Designing a minibinder against a phage protein

How does a small protein cover an oily patch while satisfying the charged groups around it? That is the problem posed by this site on a phage protein from Alphaproteobacteria, where hydrophobic and charged side chains mingle across helices, strands and loops.

The target, possibly one domain of the full protein: MSGPVLLQWNGEAFQPANRHWARECDKRFVVGEFYTLAEHNDRSMNSHRHYFAAVADAWRNLPEQYSGLPFAESAEHLRAYALIKKGYCDTHTIVCSSKAEAKRLAAFIRPIDAFSAVDVKEATVTRYVAKSQSMKAMDKQEFQESKTAVLDFLDDLIGVERGTTQRNAGAAA

The starting binder, 73 residues long: EPRTLEELMVKLLELAREKGLDPPDPDEGPGAAAASSLDGQERVVEALISRYGSGELAEEFRRIMRAYFAARR

Predicted complex (target, then binder):
Amino acid sequence: MSGPVLLQWNGEAFQPANRHWARECDKRFVVGEFYTLAEHNDRSMNSHRHYFAAVADAWRNLPEQYSGLPFAESAEHLRAYALIKKGYCDTHTIVCSSKAEAKRLAAFIRPIDAFSAVDVKEATVTRYVAKSQSMKAMDKQEFQESKTAVLDFLDDLIGVERGTTQRNAGAAA
Amino acid sequence: EPRTLEELMVKLLELAREKGLDPPDPDEGPGAAAASSLDGQERVVEALISRYGSGELAEEFRRIMRAYFAARR
């Protein structure tokens, strides 16, 4: 499973960006052979990978007080929770015939979809479904805004300065 | 045809009530963690339907459920 190789233009030639990528070049390429290069600068894809790594780091660093809560089950549950809390969600509302029926419906719905939250107010059930952050489902501007909102929320949740989670994930890469 | 999960579940619960069946206790089901995929969600709903037993009613529920999940794929 190989992805793109990171090279740096030095004004005369492309060089591996560091020792890791130099070793990868030695593994993948044959000295003296010609290779056609194309810019692999899908910034949305790299931003996606960095972002999901940052969420995973936040999940690993969740304070013990959140242990056992549904959003602490995995990095993906935590991301969905943060998206919902920051309003990056679809809202579905249904009015039941009574408060009892609303509570019953909510109890049936909650175990079906791990990435939604269900609220009951009087006879009304509201289900919040986290938006997909895939490049197909979300344009670049909304992705960047939602990413910032999620990472800020996670920094606040953990109790660290905003920017910490993103900076730590970048350093660990 | 239900367009959302909550509409699907309302329809299931209403059909069960019309036939005089008590709905299952949601806490008695097999699922420990909520499903994170459409296939997983379909399995949870199928398990709920199976608690009504077999026969024509269960097949009607399955038909409605399968149409719902097919439309979302």

All structures here are computed, and every effect on binding is a judgment drawn from a modelled interface, not a measurement.

The binder's first helix lies against target H92, I94, L105 and F108, a long loop runs from target R104 to F115, and the second helix meets target F108, I112 and D113. Each step mutates the binder and is compared with the reference, the best design so far.

What happens with V10L+L13M, in the first helix? The pair is predicted to be helpful and becomes the reference. L10 keeps valine's contacts with target I94 and L105 and adds E101, while M13 stays on target L105 and F108 and adds R104. Longer nonpolar chains plausibly reach the carbon stems of these charged residues, though neither mutation can be credited alone.

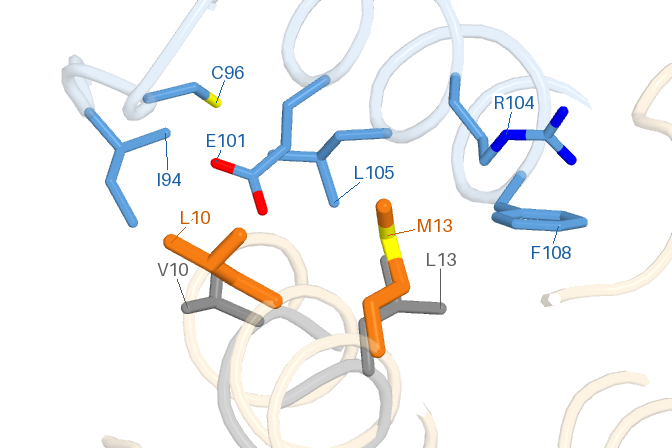
V10L+L13M beside target I94, E101, R104, L105 and F108, with old side chains gray, new ones orange and target residues blue. Each close-up shows one of several predicted models, with close polar atoms joined by dashes; the description keeps to bonds found in a majority of the models.

How does E6H+M13Q fare in the same helix? It brings a large predicted loss, with no reliable placement of the binder. E6 had a hydrogen bond to target H92 and a salt bridge to R127. Histidine lacks that negative charge, and glutamine brings a polar amide to a largely oily spot, so either could be responsible.

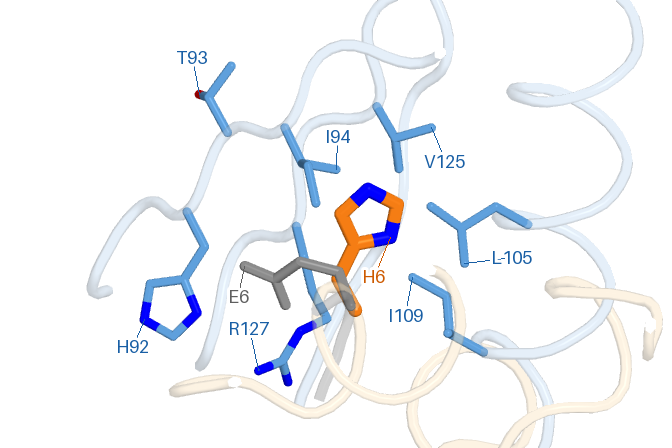
E6H, overlaid on the reference pose, near target H92, I94 and R127.

What about L10M+A34M, in the first helix and the loop? This is predicted to be harmful. M10 trades target E101 for C96. M34 keeps target A114 and reaches H77 but leaves P111 and D113, and neighbouring A35 loses its backbone hydrogen bond to target I112. The longer chain may lift the loop.

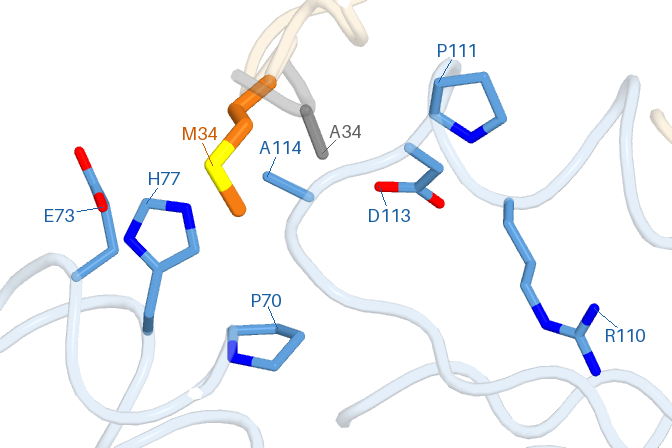
A34M among target H77, P111, D113 and A114.

And P23Q+A34F, both in the loop? The predicted loss is large, and no dependable complex emerges. P23 lay against target R104 and F108, and A34 against target P111, D113 and A114. Glutamine may loosen the loop, or the aromatic ring may not fit where a methyl group did.

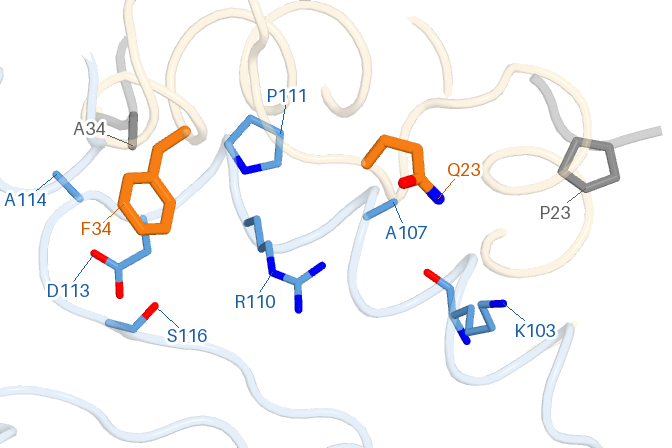
P23Q+A34F, overlaid on the reference pose, near target A107, P111, D113 and A114.

What does A32K+S36T do to this loop? It is predicted to be strongly advantageous and is carried forward. Position 32 has no steady target contact before or after. T36 retains target F115 and adds H77, which binder A33 now touches too. Threonine's extra methyl may help seat the loop, although an indirect contribution from lysine cannot be excluded.

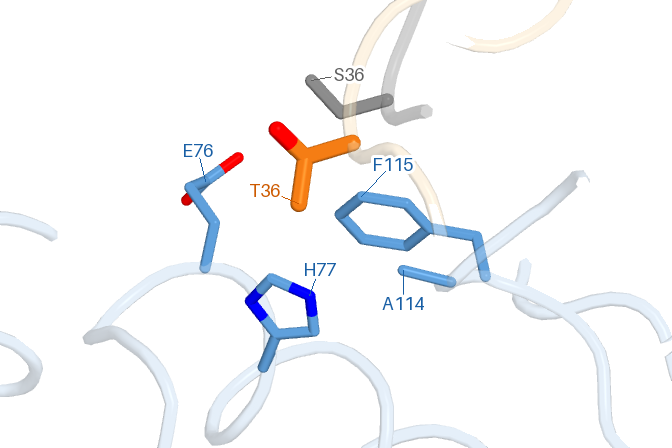
S36T beside target E76, H77, A114 and F115.

How does the second helix respond to Q41W? The mutation is predicted to be very damaging, leaving the binder's position uncertain. Q41 rested against target I112 and D113 and hydrogen-bonded to the latter. A bulky indole probably cannot reproduce the amide's fit.

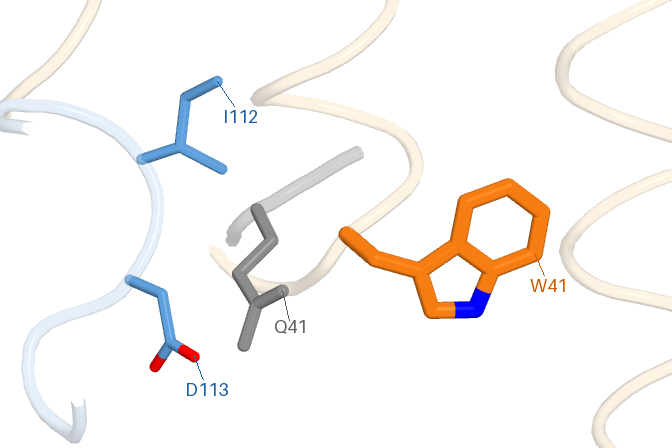
Q41W, overlaid on the reference pose, beside target I112 and D113.

What follows from L10F+P26L, in the first helix and the loop? A large predicted loss follows. F10 keeps leucine's partners and adds target C96, while L26 holds target F108 but loses A107. Farther along, binder A33 leaves target E73 and H77, and binder A34 loses its hydrogen bond to H77, suggesting that the loop has been disturbed.

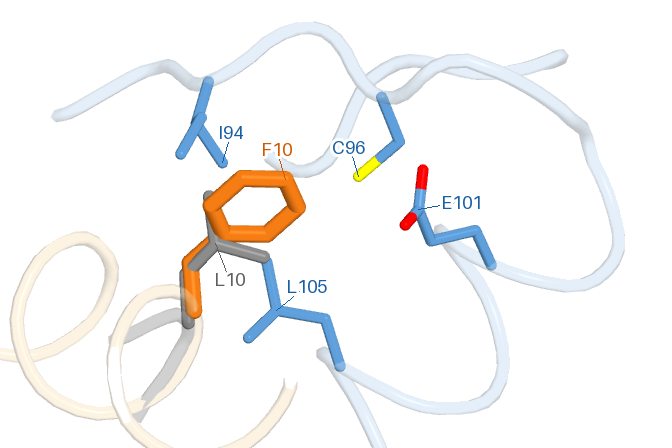
L10F among target I94, C96, E101 and L105.

Where does M13D+T36I lead? It is predicted to be severely harmful, and the binder finds no convincing position. M13 lay on target R104, L105 and F108, where burying a carboxylate should be costly. T36, which touched target H77 and F115, also loses its hydroxyl, so the blame cannot be assigned.

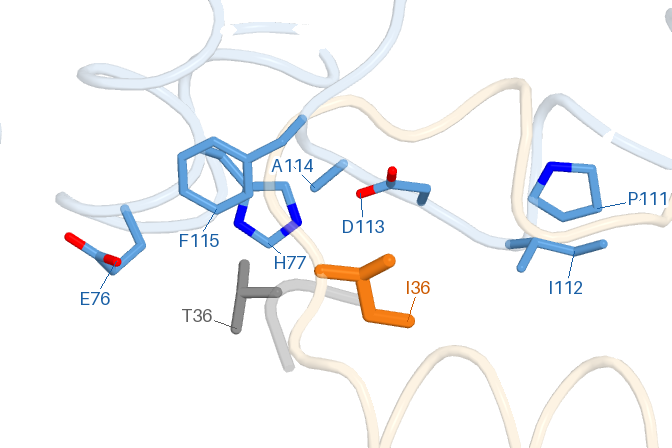
T36I, overlaid on the reference pose, near target E76, H77 and F115.

What would you expect of R17P+A34F? This pair is predicted to be highly damaging. The salt bridge from R17 to target E101 disappears, and proline may distort the first helix. F34 only grazes target A114, giving up alanine's contacts with P111 and D113 and its backbone hydrogen bond to H77.

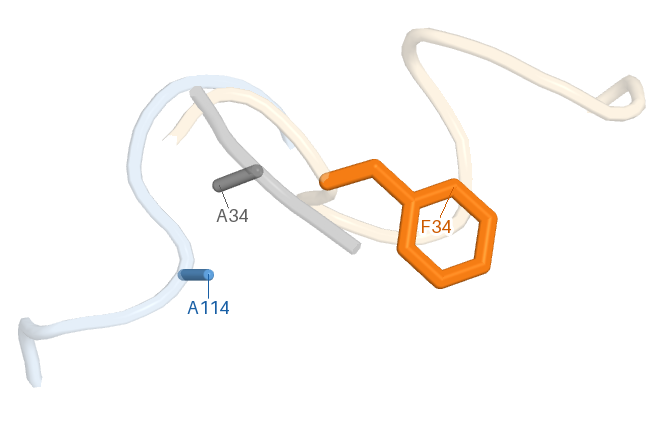
A34F near target A114, with the old binder overlaid on the new pose.

What of two tyrosines, L5Y+A33Y? They give a large predicted loss and no trustworthy complex. In the first helix L5 touched target I112 and R127, and in the loop A33 touched target E73 and H77. Either spot may be too tight for a phenol ring.

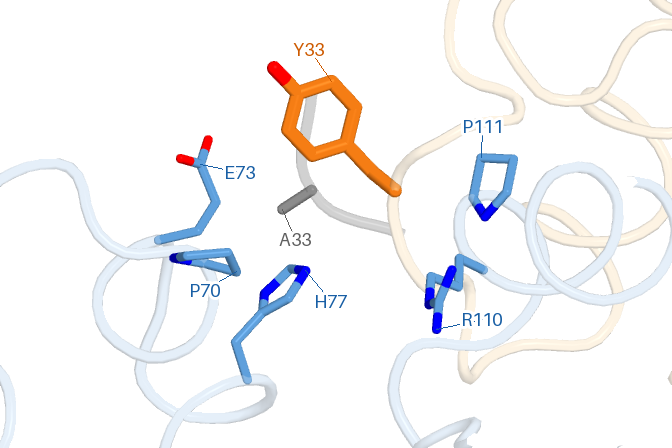
A33Y, overlaid on the reference pose, near target P70, E73 and H77.

How does V44A+V45F work out in the second helix? It is predicted to be very harmful. Both positions still touch target I112, so their own contacts do not explain the result. Binder M9 moves from target I112 toward L105 and F108, and binder L10 leaves L105, hinting at wider repacking.

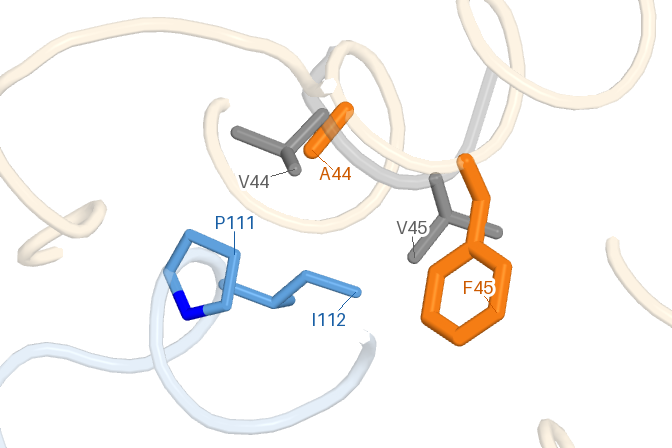
V44A+V45F beside target P111 and I112.

What does the loop make of P23A? It is predicted to be harmless, with no clear gain, so the reference stays. A23 keeps target F108 and exchanges proline's packing against R104 for a backbone hydrogen bond. Binder D25 gains a salt bridge to that same arginine, perhaps compensating for the missing ring.

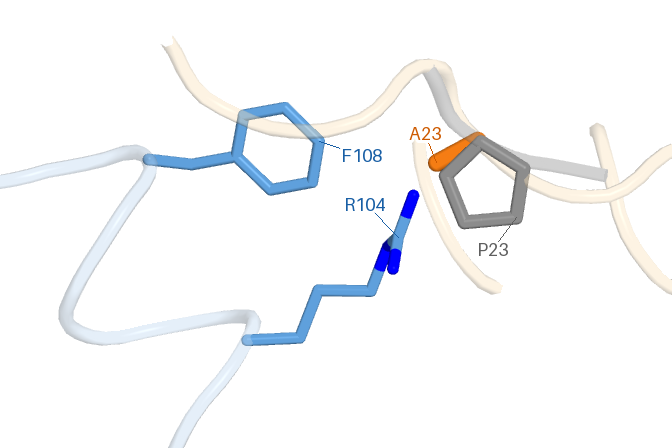
P23A beside target R104 and F108.

And two methionines, E7M+A35M? The predicted loss is large, with no clear binding arrangement. E7, in the first helix, only brushed target I94, whereas the loop's A35 formed backbone hydrogen bonds with target I112 and A114. Crowding that close approach is a plausible cause, though the mutations are not separated.

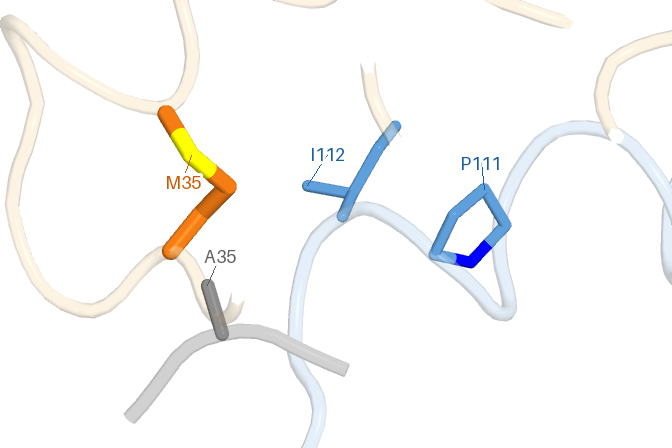
A35M near target P111 and I112.

What happens with E6W alone? It is predicted to be severely damaging, and the binder cannot be placed with confidence. Glutamate lay against target H92 and I94 and paired with R127. Tryptophan offers more surface but no charge, which suggests that this position needs a compact acid.

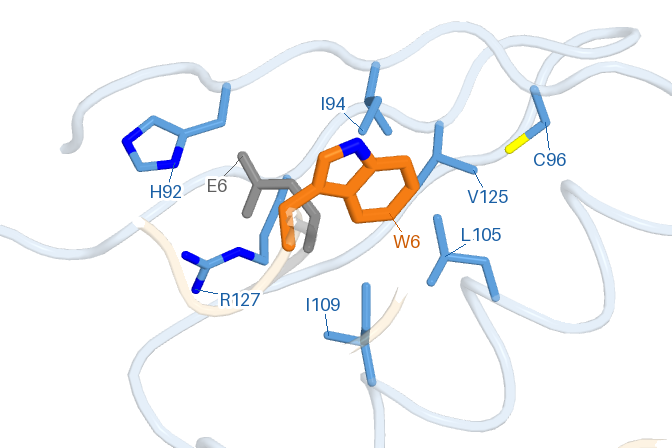
E6W, overlaid on the reference pose, near target H92, I94 and R127.

How about Q41L+V44I, in the second helix? Here the predicted loss is large and the pose unresolved. Both original residues touched target I112. Leucine is close to glutamine in size but cannot make its hydrogen bond to target D113, pointing to a need for polarity, although I44 could also crowd the interface.

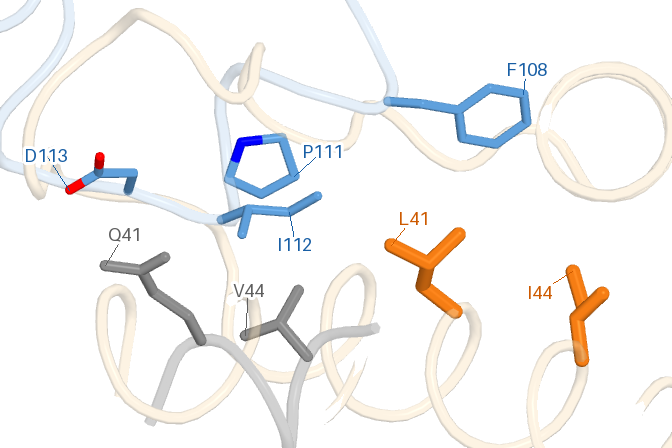
Q41L+V44I, overlaid on the reference pose, near target P111, I112 and D113.

What comes of L5K+L48V, one in each of these helices? The pair is predicted to be strongly harmful. V48 still touches target F108, but K5 loses leucine's hold on target I112 and R127, and the binder shifts. Lysine may be a poor neighbour for both an oily side chain and another positive charge.

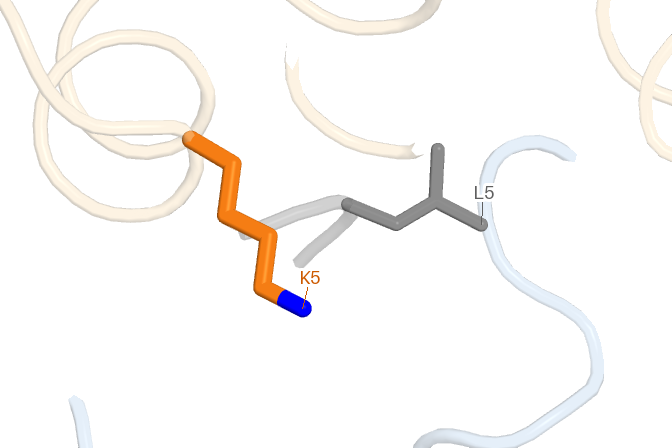
L5K, with the old binder overlaid on the new pose.

What does P26F do in the loop? It yields a predicted gain and becomes the reference. Proline touched target A107 and F108, whereas phenylalanine touches F108 and P111. Binder M9, M13 and V44 also gain contacts with target F108, E101 and P111, respectively. The aromatic face probably suits the two target rings beside it.

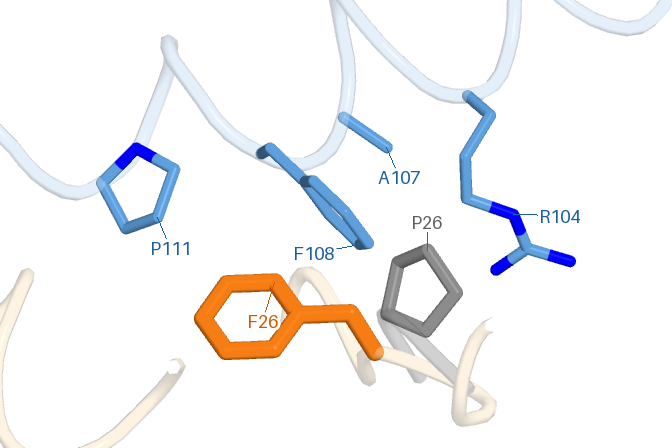
P26F among target R104, A107, F108 and P111.

What about E6S+R17Y, at opposite ends of the first helix? The result is a large predicted loss, without a credible pose. E6 paired with target R127, and R17 with target E101. Neither replacement is charged, so the helix presumably loses both electrostatic anchors.

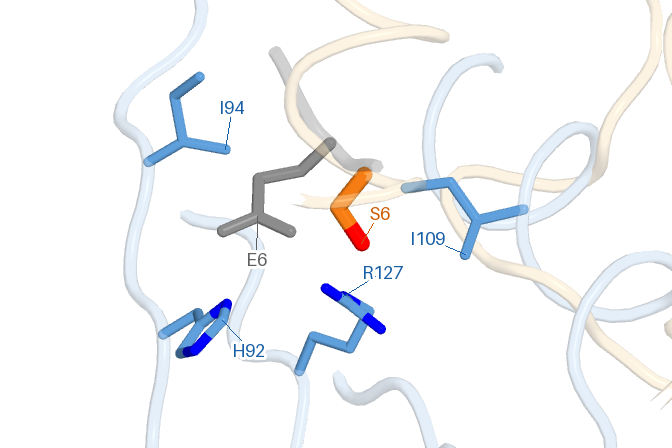
E6S, overlaid on the reference pose, near target H92, I94 and R127.

The best design of the series carries V10L+L13M+P26F+A32K+S36T. Its interface is confidently modelled, and it represents a large predicted gain over the start.

Its sequence: EPRTLEELMLKLMELAREKGLDPPDFDEGPGKAAATSLDGQERVVEALISRYGSGELAEEFRRIMRAYFAARR

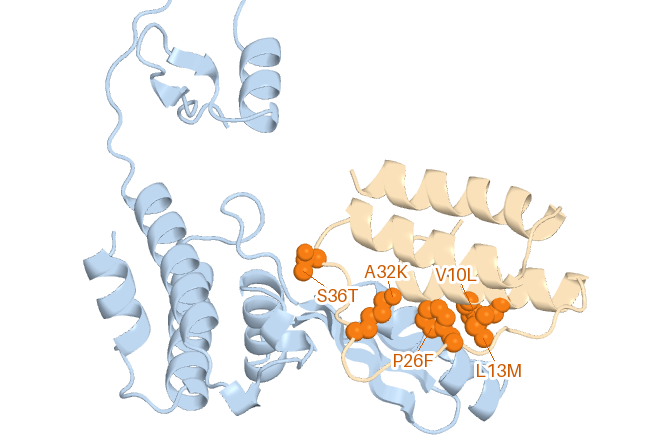
The final complex, with the target pale blue, the binder pale orange and side chains that differ from the start as orange spheres.

So what does this target want from a binder? The predictions favor a nonpolar centre, with binder L5, M9, L10, M13, F26, V44, V45 and L48 covering target I94, L105, F108, P111 and I112. They favor leucine at 10 together with methionine at 13, and an aromatic ring at 26. Around that centre they favor matched polar partners: E6 for target H92 and R127, R17 for target E101, and Q41 for target D113.

In the loop, the predictions favor small residues at 33 to 35, letting the backbone hydrogen-bond to target H77, I112 and A114, with T36, introduced alongside K32, against target H77 and F115. Position 23 accepts proline or alanine. Although much of the evidence comes from paired mutations, the predictions argue against bulk at 33 to 35, charged or polar replacements at 5 and 13, reshaping the valines at 44 and 45, and giving up the polar partners at 6, 17 and 41.